# Designing a nanobody against a Puppervirus helix-turn-helix protein

The target is a helix-turn-helix DNA binding domain protein from Puppervirus.

Target sequence: MTPPRARTTDPETSHFAAPDNPTRLAQRLALLRAYRGSSRPLCDADAAARAGLTSEDGAWKRCSDLRAEGLVEFVLDSHGHALKVGGPRGRLVRISRITAAGRAYLRGR

Starting nanobody, numbered sequentially rather than by an antibody scheme: EVQLVESGGGLVQTGDSLRLSCAASGSISSNVPPAWFRQAPGKQRELVARVMRYVPNEYADFAKVRFTISRDTAKQTVYLQMSSLRPEDTAVYYCAVNEDDRLYWGQGTQVTVSS

A model of the two together, with the target as the first chain:
Amino acid sequence: MTPPRARTTDPETSHFAAPDNPTRLAQRLALLRAYRGSSRPLCDADAAARAGLTSEDGAWKRCSDLRAEGLVEFVLDSHGHALKVGGPRGRLVRISRITAAGRAYLRGR
Amino acid sequence: EVQLVESGGGLVQTGDSLRLSCAASGSISSNVPPAWFRQAPGKQRELVARVMRYVPNEYADFAKVRFTISRDTAKQTVYLQMSSLRPEDTAVYYCAVNEDDRLYWGQGTQVTVSS
């Protein structure tokens, strides 16, 4: 189970969810802005690069958290599976885009 | 690990209302927002509505006025109330969650709206 977020900066996001520390919150906002600013869906590596995150920052986990919260979503194929495209290392990767909910979340930040 | 069971579909007439239910079993994180999707023959599966935790619920444009998504925490169930149904709402309706980057879908429930 993904650890929950805490309440220290957003009273309804906490408790029940562990609080984001300031660095993690900043990383999540940077990723959301990267998705919002892109005209095309992004794989996790490209979103992380645009957000200024390294692999040591756990960018994959931050992207996964945003998807679990519905702020970012996988692009789906016609069968409902996550669409895979050619990625930076020549492997198939899943791509994601910001949701309407993710855009609304950013407006309150 | 997660099982989703939709119910409430059927054959109805234009203008009718219908309530779909999605019951989830197994371990689901409390912050995972369940969603309804639909797929008509020959079309892409599309979002209908998503329950959100920290922002208003999300609706597709076609659903904003006529459909309401809601959650019954006591029953661990998510509902889609559909009103003023039209033939173009005919589709298989699916409940979905994304848990740990795994997409889980129910088997779907058929909604058919006759003219």
């Amino acid at each position: 189970m993904t650890p929950p977020r805490a309440r220290t900066t957003d009273p309804e996001t906490s408790h029940f969810a562990a609080p984001d520390n300031p660095t993690r919150l900043a990383q999540r906002l940077a990723l959301l802005r990267a998705y919002r600013g892109s005209s095309r869906p992004l794989c996790d590596a490209d979103a992380a690069a645009r957000a200024g995150l390294t692999s040591e920052d756990g960018a994959w986990k931050r992207c996964s958290d945003l998807r679990a919260e519905g702020l970012v979503e996988f692009v789906l194929d016609s069968h409902g599976h996550a669409l895979k495209v050619g990625g930076p290392r020549g492997r198939l990767v899943r791509i994601s885009r910001i949701t309407a909910a993710g855009r609304a979340y950013l407006r309150g930040r | 690990e997660v099982q989703l069971v939709e119910s409430g579909g059927g054959l109805v007439q234009t203008g009718d209302s219908l309530r779909l239910s999605c019951a989830a079993s197994g371990s689901i994180s409390s912050n995972v927002p369940p969603a309804w999707f639909r797929q008509a023959p020959g079309k892409q599966r599309e979002l209908v509505a998503r329950v959100m935790r920290y922002v208003p619920n999300e609706y597709a444009d076609f659903a904003k006025v006529r459909f309401t998504i809601s959650r019954d925490t006591a029953k661990q169930t998510v509902y889609l109330q559909m009103s003023s149904l039209r033939p173009e709402d005919t589709a298989v309706y699916y409940c979905a969650v994304n848990e740990d980057d795994r997409l889980y879908w129910g088997q779907g429930t058929q909604v058919t709206v006759s003219s």

All structures and binding outcomes here are computed predictions; none has been measured.

## 1. V55L+N98R+L103Y

What is the predicted effect of V55L+N98R+L103Y on binding? Decline.

In the parent, CDR2 residue V55 rests against the target's helical A101, A104 and Y105. The new design binds in a different pose, with L55 against target R28, L29 and Y105. In CDR3, R98 loses asparagine's faint contacts and Y103 loses leucine's packing on target A82. Larger side chains may not fit the original arrangement, but no single replacement can be blamed. The starting design remains the parent.

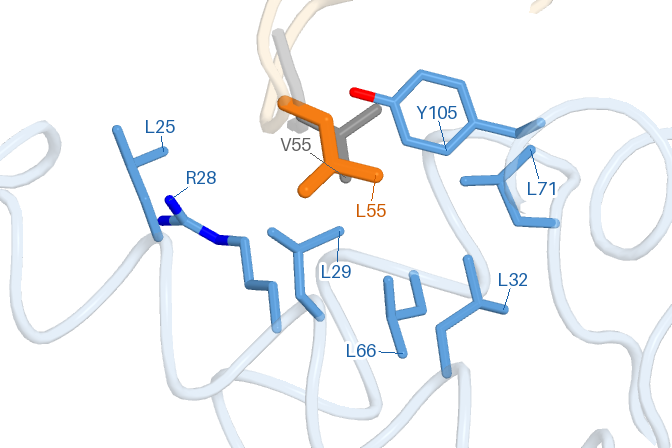
V55L near target R28, L29 and Y105, with the old binder laid onto the new pose; the old side chain is gray, the new one orange and target residues blue. The close-ups each come from a single predicted structure, whose polar contacts are dashed; the text counts only contacts that most of the models share.

## 2. N31S

Would you expect N31S to weaken or strengthen the nanobody's grip? Neither: the predicted grip is essentially unchanged.

N31, in CDR1, only grazes the target's A68 and E69, and the smaller serine still grazes A68. Exchanging polar side chains at such a marginal contact appears to matter little, and the parent stays.

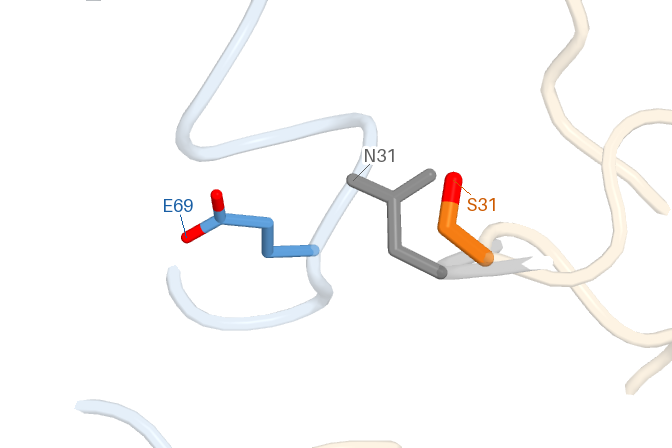
N31S beside target E69.

## 3. R50L

Does R50L damage binding? It does; predicted binding suffers badly.

R50, in CDR2, forms a salt bridge with E73 on a target strand. Leucine is shorter and uncharged, so it cannot pair with that carboxylate, and the design has no reliable pose. Because this replacement comes alone, it argues that the arginine is an anchor. R50 stays.

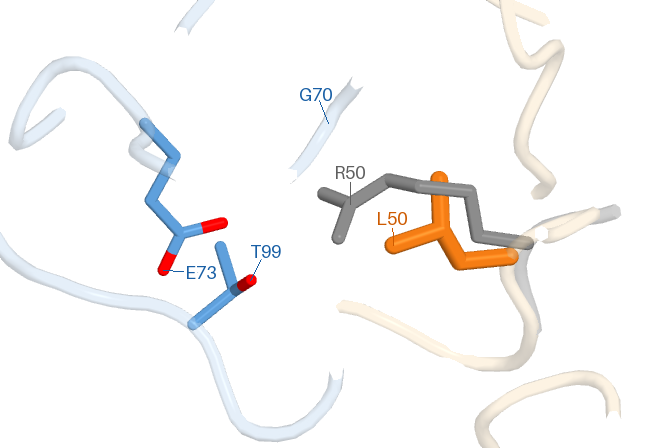
R50L near target G70, E73 and T99, with the variant laid onto the parent's pose.

## 4. N31F+R53V+N98Y

Does N31F+R53V+N98Y retain less affinity than the parent? Yes, it is predicted to retain far less.

The parent's N31 and N98 only brush the target, and R53 in CDR2 makes no lasting contact. With two added aromatic rings and a branched valine, no convincing complex emerges. Crowding or altered loop shapes are possible, but the old contacts do not explain so large a loss. None of these replacements is kept.

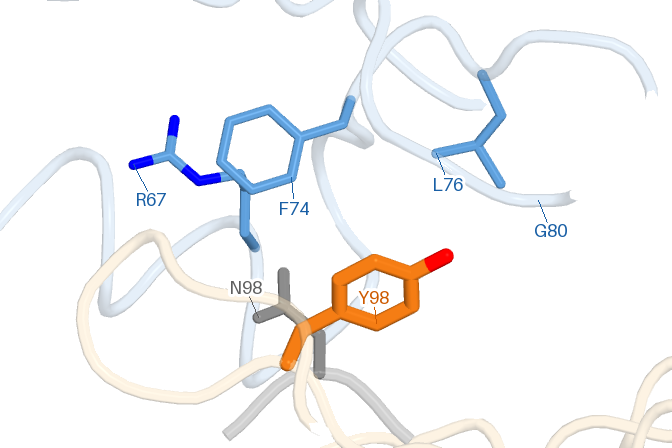
N98Y with target R67, F74, L76 and G80.

## 5. Y54S+D101Y+L103T

What word sums up the modelled effect of Y54S+D101Y+L103T? Decline, and a steep one.

The parent's D101, in CDR3, forms a salt bridge with target R67, hydrogen-bonds to S64, packs against F74 and uses its backbone to bond with R94. Tyrosine removes its charge and adds bulk. Meanwhile, serine removes the Y54 ring that lies against target E12, and threonine shortens L103. The pose becomes uncertain. Losing the aspartate is a plausible cause, though it is not tested alone, and the parent stands.

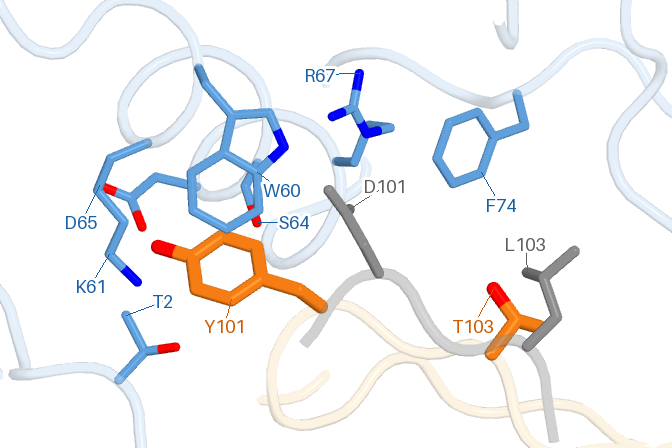
D101Y and L103T near target S64, R67 and F74, with the variant laid onto the parent's pose.

## 6. S29W+Y54K+L103R

Is the grip tighter or looser with S29W+Y54K+L103R? Much looser, according to the prediction.

S29, in CDR1, has no regular partner on the target. The parent's Y54, however, packs against target E12 and hydrogen-bonds to its backbone, while L103 meets target A82. Flexible, charged side chains may be poor substitutes at these packing positions, but with no dependable pose, their effects cannot be separated from the tryptophan's. The design is set aside.

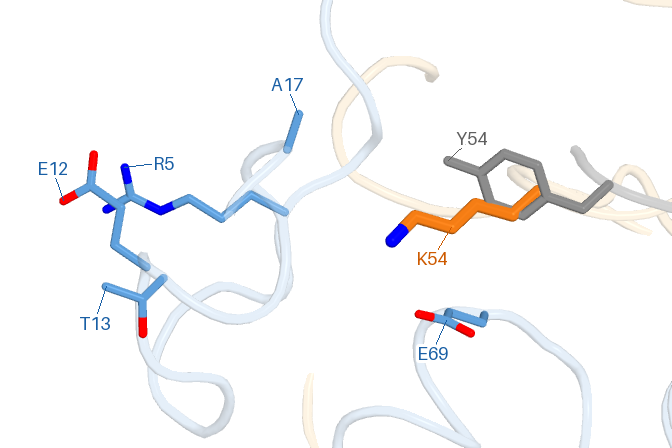
Y54K with target R5, E12, T13, A17 and E69.

## 7. M52T

Does binding suffer with M52T? It doesn't; predicted binding improves.

M52, in CDR2, lies against the target's G70 and A101. Threonine keeps only the A101 contact, but the nanobody's nearby Y54 now packs against target Y105. The shorter side chain may let CDR2 settle more comfortably against that helix. This design becomes the parent.

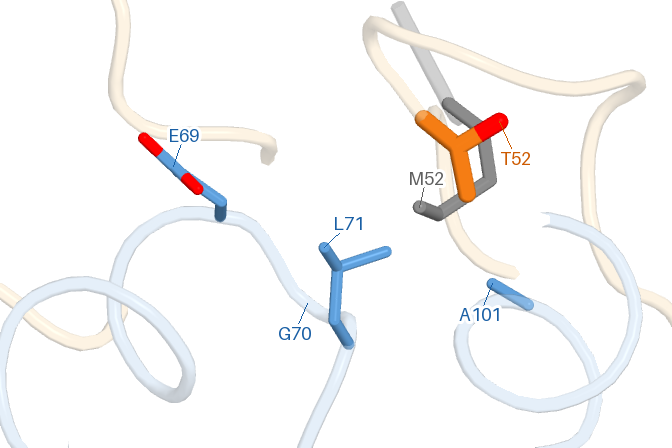
M52T among target E69, G70, L71 and A101.

## 8. S29P

Is any affinity lost with S29P? No, the computed affinity is about the same.

Neither serine nor proline holds a contact with the target from this CDR1 position. Proline restricts the backbone, which the loop apparently tolerates without benefit. The M52T design remains the parent.

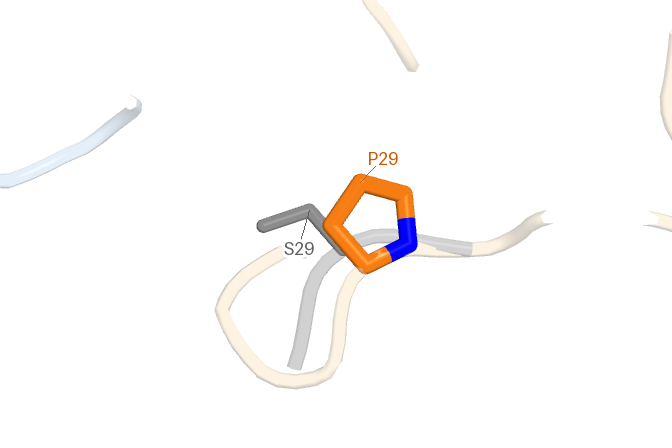
S29P, with no target residue close enough to be drawn.

## 9. L103P

How would you describe the predicted consequence of L103P? A sharp decline.

In this parent, L103 packs against the target's F74 and A82. Proline gives up both and merely skims target R94, while framework residue F37 loses its contact with target L76. Proline lacks leucine's reach and may also distort CDR3, so a ring tolerated at position 29 is costly here. Leucine stays.

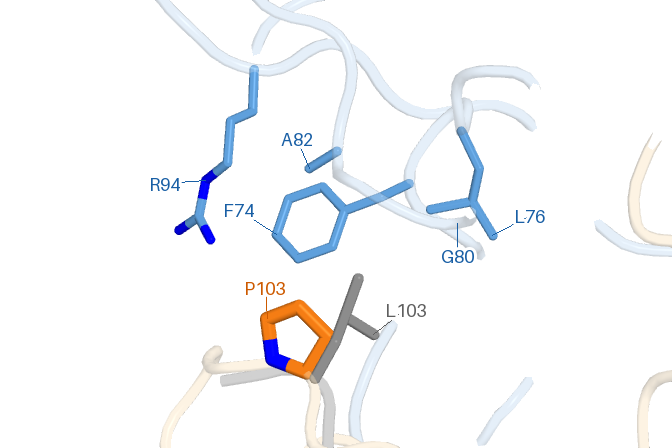
L103P near target F74, L76, A82 and R94.

## 10. N31S+R53K+E99A

Does N31S+R53K+E99A weaken or strengthen the hold on the target? It strengthens the modelled hold.

Where R53 only brushed target E69, K53 forms a salt bridge with it and packs against target H15 and F16. S31 remains peripheral, and CDR3 position 99 has no steady partner before or after.

Elsewhere, the nanobody's V32 takes over from P33 against target A68 and E69, adding a backbone hydrogen bond to A68. Its D101 loses packing on target F74 but gains a salt bridge with R94. The lysine is a tempting explanation, since N31S alone changed little earlier, but it is not separated from E99A. All three replacements enter the new parent.

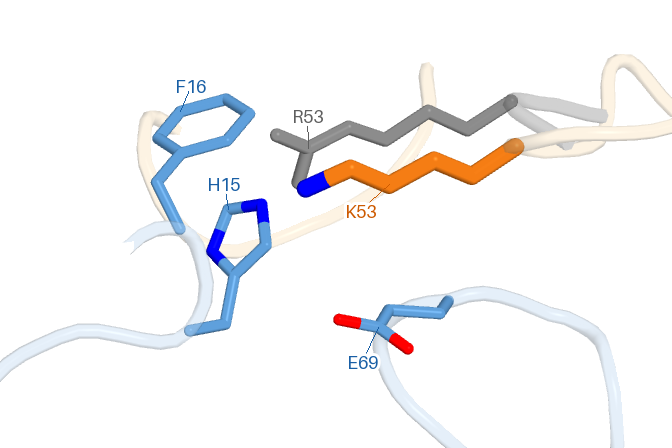
R53K beside target H15, F16 and E69.

## 11. S31Y

Is S31Y harmful to binding? It isn't; predicted binding is stable.

Serine lightly touches target H15 and A68, and tyrosine lightly touches A68 and E69. Around it, the nanobody's P33 regains packing and K53 makes a backbone hydrogen bond with target E69, while V32 loses its contacts and framework Q39 loses its bond to target S78. These gains and losses seem to cancel, so the parent keeps S31.

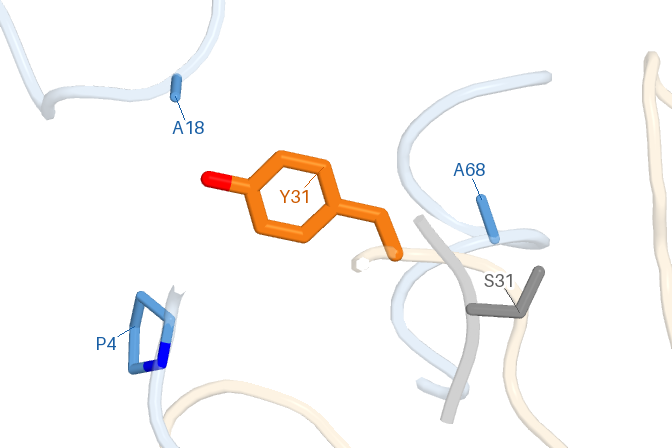
S31Y near target P4, A18 and A68.

## 12. P33A

Does P33A hold less affinity than the parent? No, it is predicted to hold more.

The parent's P33, in CDR1, has no stable contact with the target. A33 forms a backbone-to-backbone hydrogen bond with target A68 and packs against E69, taking over both roles from V32, while T52 loses its contact with target A101. Unlike proline, alanine has a backbone NH to donate, which may give the loop a better fit against the end of this helix. This design is the new parent.

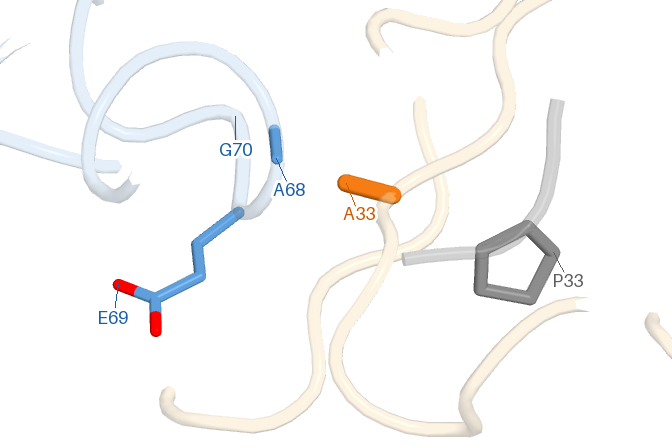
P33A beside target A68, E69 and G70, with the old binder laid onto the new pose.

## 13. S30T+K53R+E58W

What does S30T+K53R+E58W do to predicted binding? Weakens it, and severely.

The parent's E58, in CDR2, packs against target A100 and hydrogen-bonds to the backbone of target A101. Tryptophan keeps the packing but loses the bond. Neither S30 nor K53 has a steady contact in this parent; T30 now grazes target F16 and R53 packs against it. The pose shifts, and the nanobody's D101 loses its salt bridge with target R94. The lost E58 bond is one suspect among several, and the parent is retained.

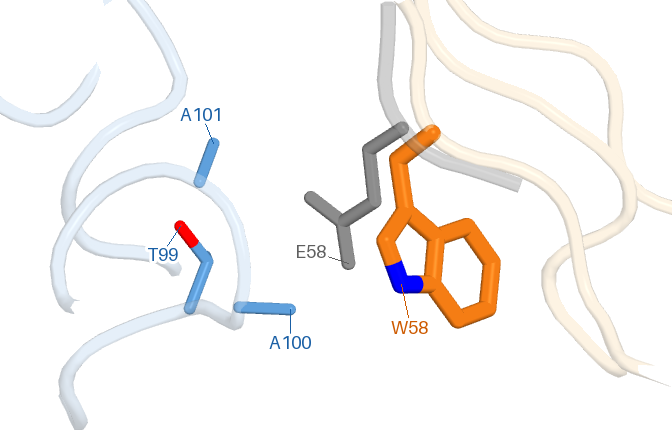
E58W with target T99, A100 and A101.

## 14. E58Y

Which way does E58Y move the grip? It weakens the predicted grip greatly.

Tyrosine, like tryptophan, packs against target A100 without bonding to the backbone of A101. Framework residues Q44 and R45 also lose their packing against target S78 and G80. Here position 58 changes alone, so the loss belongs to it. A carboxylate suits the exposed backbone NH groups at the start of a helix, which probably explains why an aromatic ring is a poor substitute. E58 stays.

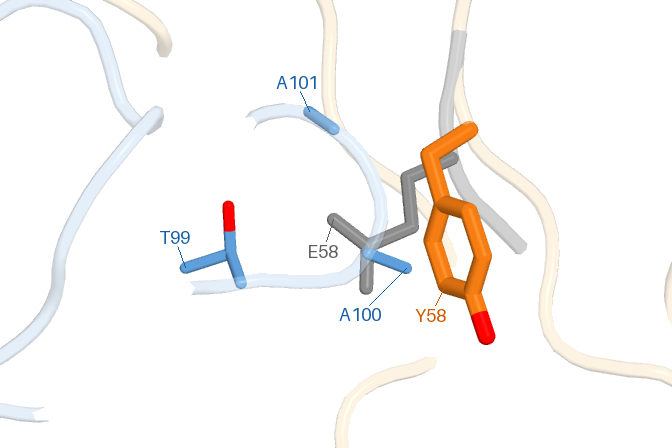
E58Y with target T99, A100 and A101.

## 15. Y54H+V55G+E58K

Does Y54H+V55G+E58K impair binding? It does; modelled binding deteriorates sharply.

In the parent, Y54 hydrogen-bonds to target E69 and packs against E69 and Y105, while V55 covers target A101, A104 and Y105. Histidine shortens the first side chain, glycine removes the second, and lysine reverses the charge at position 58. No trustworthy pose results. Any of these could contribute, and all are discarded.

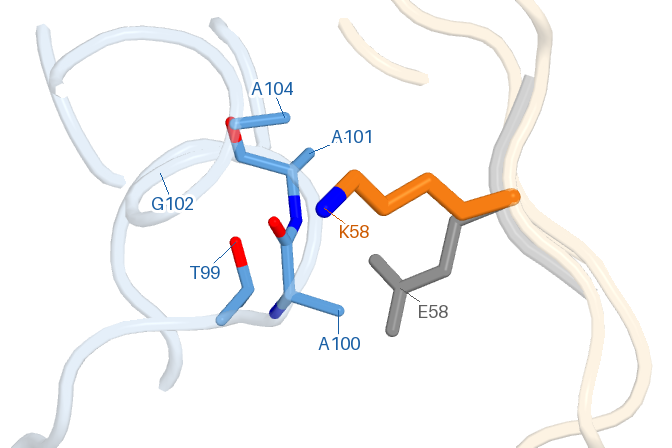
E58K near target T99, A100 and A101, with the variant laid onto the parent's pose.

## 16. D100Y

Does D100Y leave less affinity than the parent has? No, the predicted affinity is much the same.

The nanobody's D100 sits beside the heavily engaged D101 in CDR3, yet has no persistent target contact. Tyrosine finds none either, so its added surface apparently goes unused. The parent is unchanged.

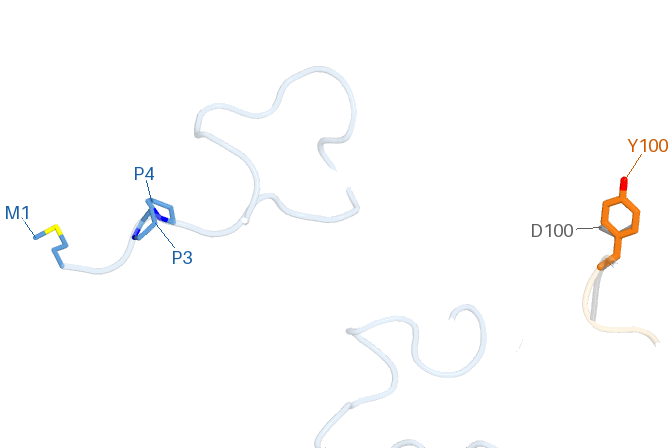
D100Y near target M1, P3 and P4.

## 17. D100N

What verdict describes the computed effect of D100N? None.

Asparagine keeps roughly aspartate's shape without its charge, and likewise makes no lasting contact. Together with the tyrosine result, this suggests that neither charge nor size matters much here. The parent keeps D100.

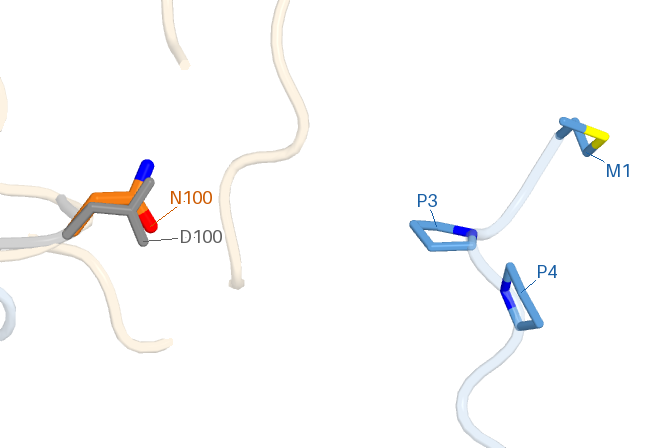
D100N near target M1, P3 and P4.

## 18. L103M

Would L103M loosen or tighten the grip? Neither, as the predicted grip hardly changes.

The parent's L103 packs against target F74, whereas methionine reaches the nearby L76. One hydrophobic contact replaces another, suggesting that a flexible nonpolar side chain can serve here where proline could not. Leucine is retained.

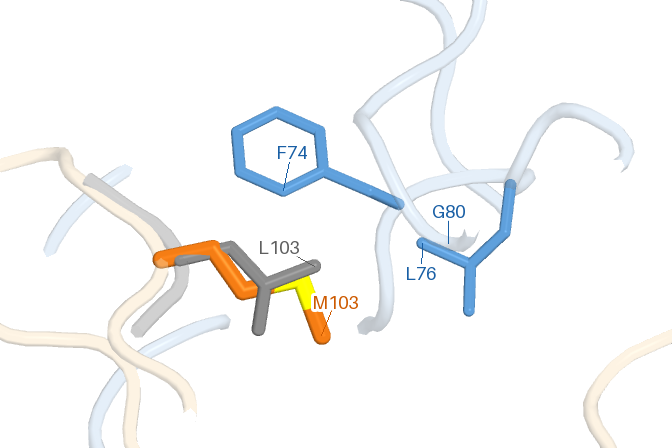
L103M near target F74, L76 and G80.

## What this target wants from a binder

The best design overall is design 12, which carries N31S+P33A+M52T+R53K+E99A. It has a confidently modelled interface and is predicted to bind far better than the starting nanobody.

Final sequence: EVQLVESGGGLVQTGDSLRLSCAASGSISSSVAPAWFRQAPGKQRELVARVTKYVPNEYADFAKVRFTISRDTAKQTVYLQMSSLRPEDTAVYYCAVNADDRLYWGQGTQVTVSS

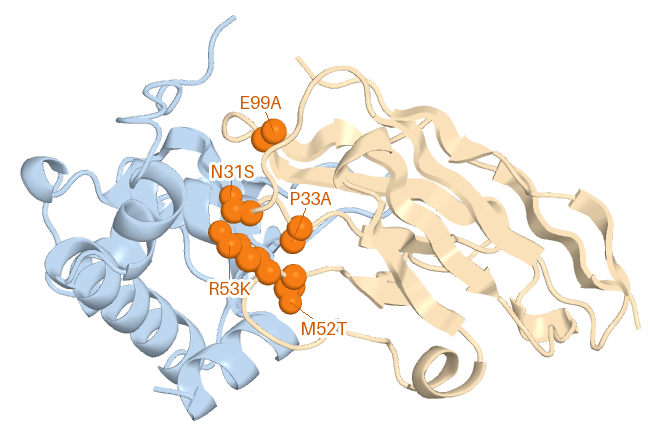
The whole final complex, with the target pale blue, the binder pale orange and the side chains that differ from the start as orange spheres.

The predictions favor well-placed charges: the nanobody's R50 opposite target E73, E58 at the backbone of target A101, and D101 among target S64, R67 and R94. Single replacements support the first two, while the case for D101 rests mainly on its contacts.

Around these, the predictions favor alanine at nanobody position 33, bonding through its backbone to target A68, and the compact threonine over methionine at 52. Y54 and V55 supply aromatic and small hydrophobic packing around target Y105, and position 103 accepts leucine or methionine near target F74 and L76. Framework residues Q39, Q44, R45 and W105, never varied here, hold the target's loop from L76 to G80.

Single replacements at nanobody positions 29, 31 and 100 make little predicted difference. The changes to avoid are losing the arginine at 50, putting an aromatic ring in place of E58, and placing proline at 33 or 103.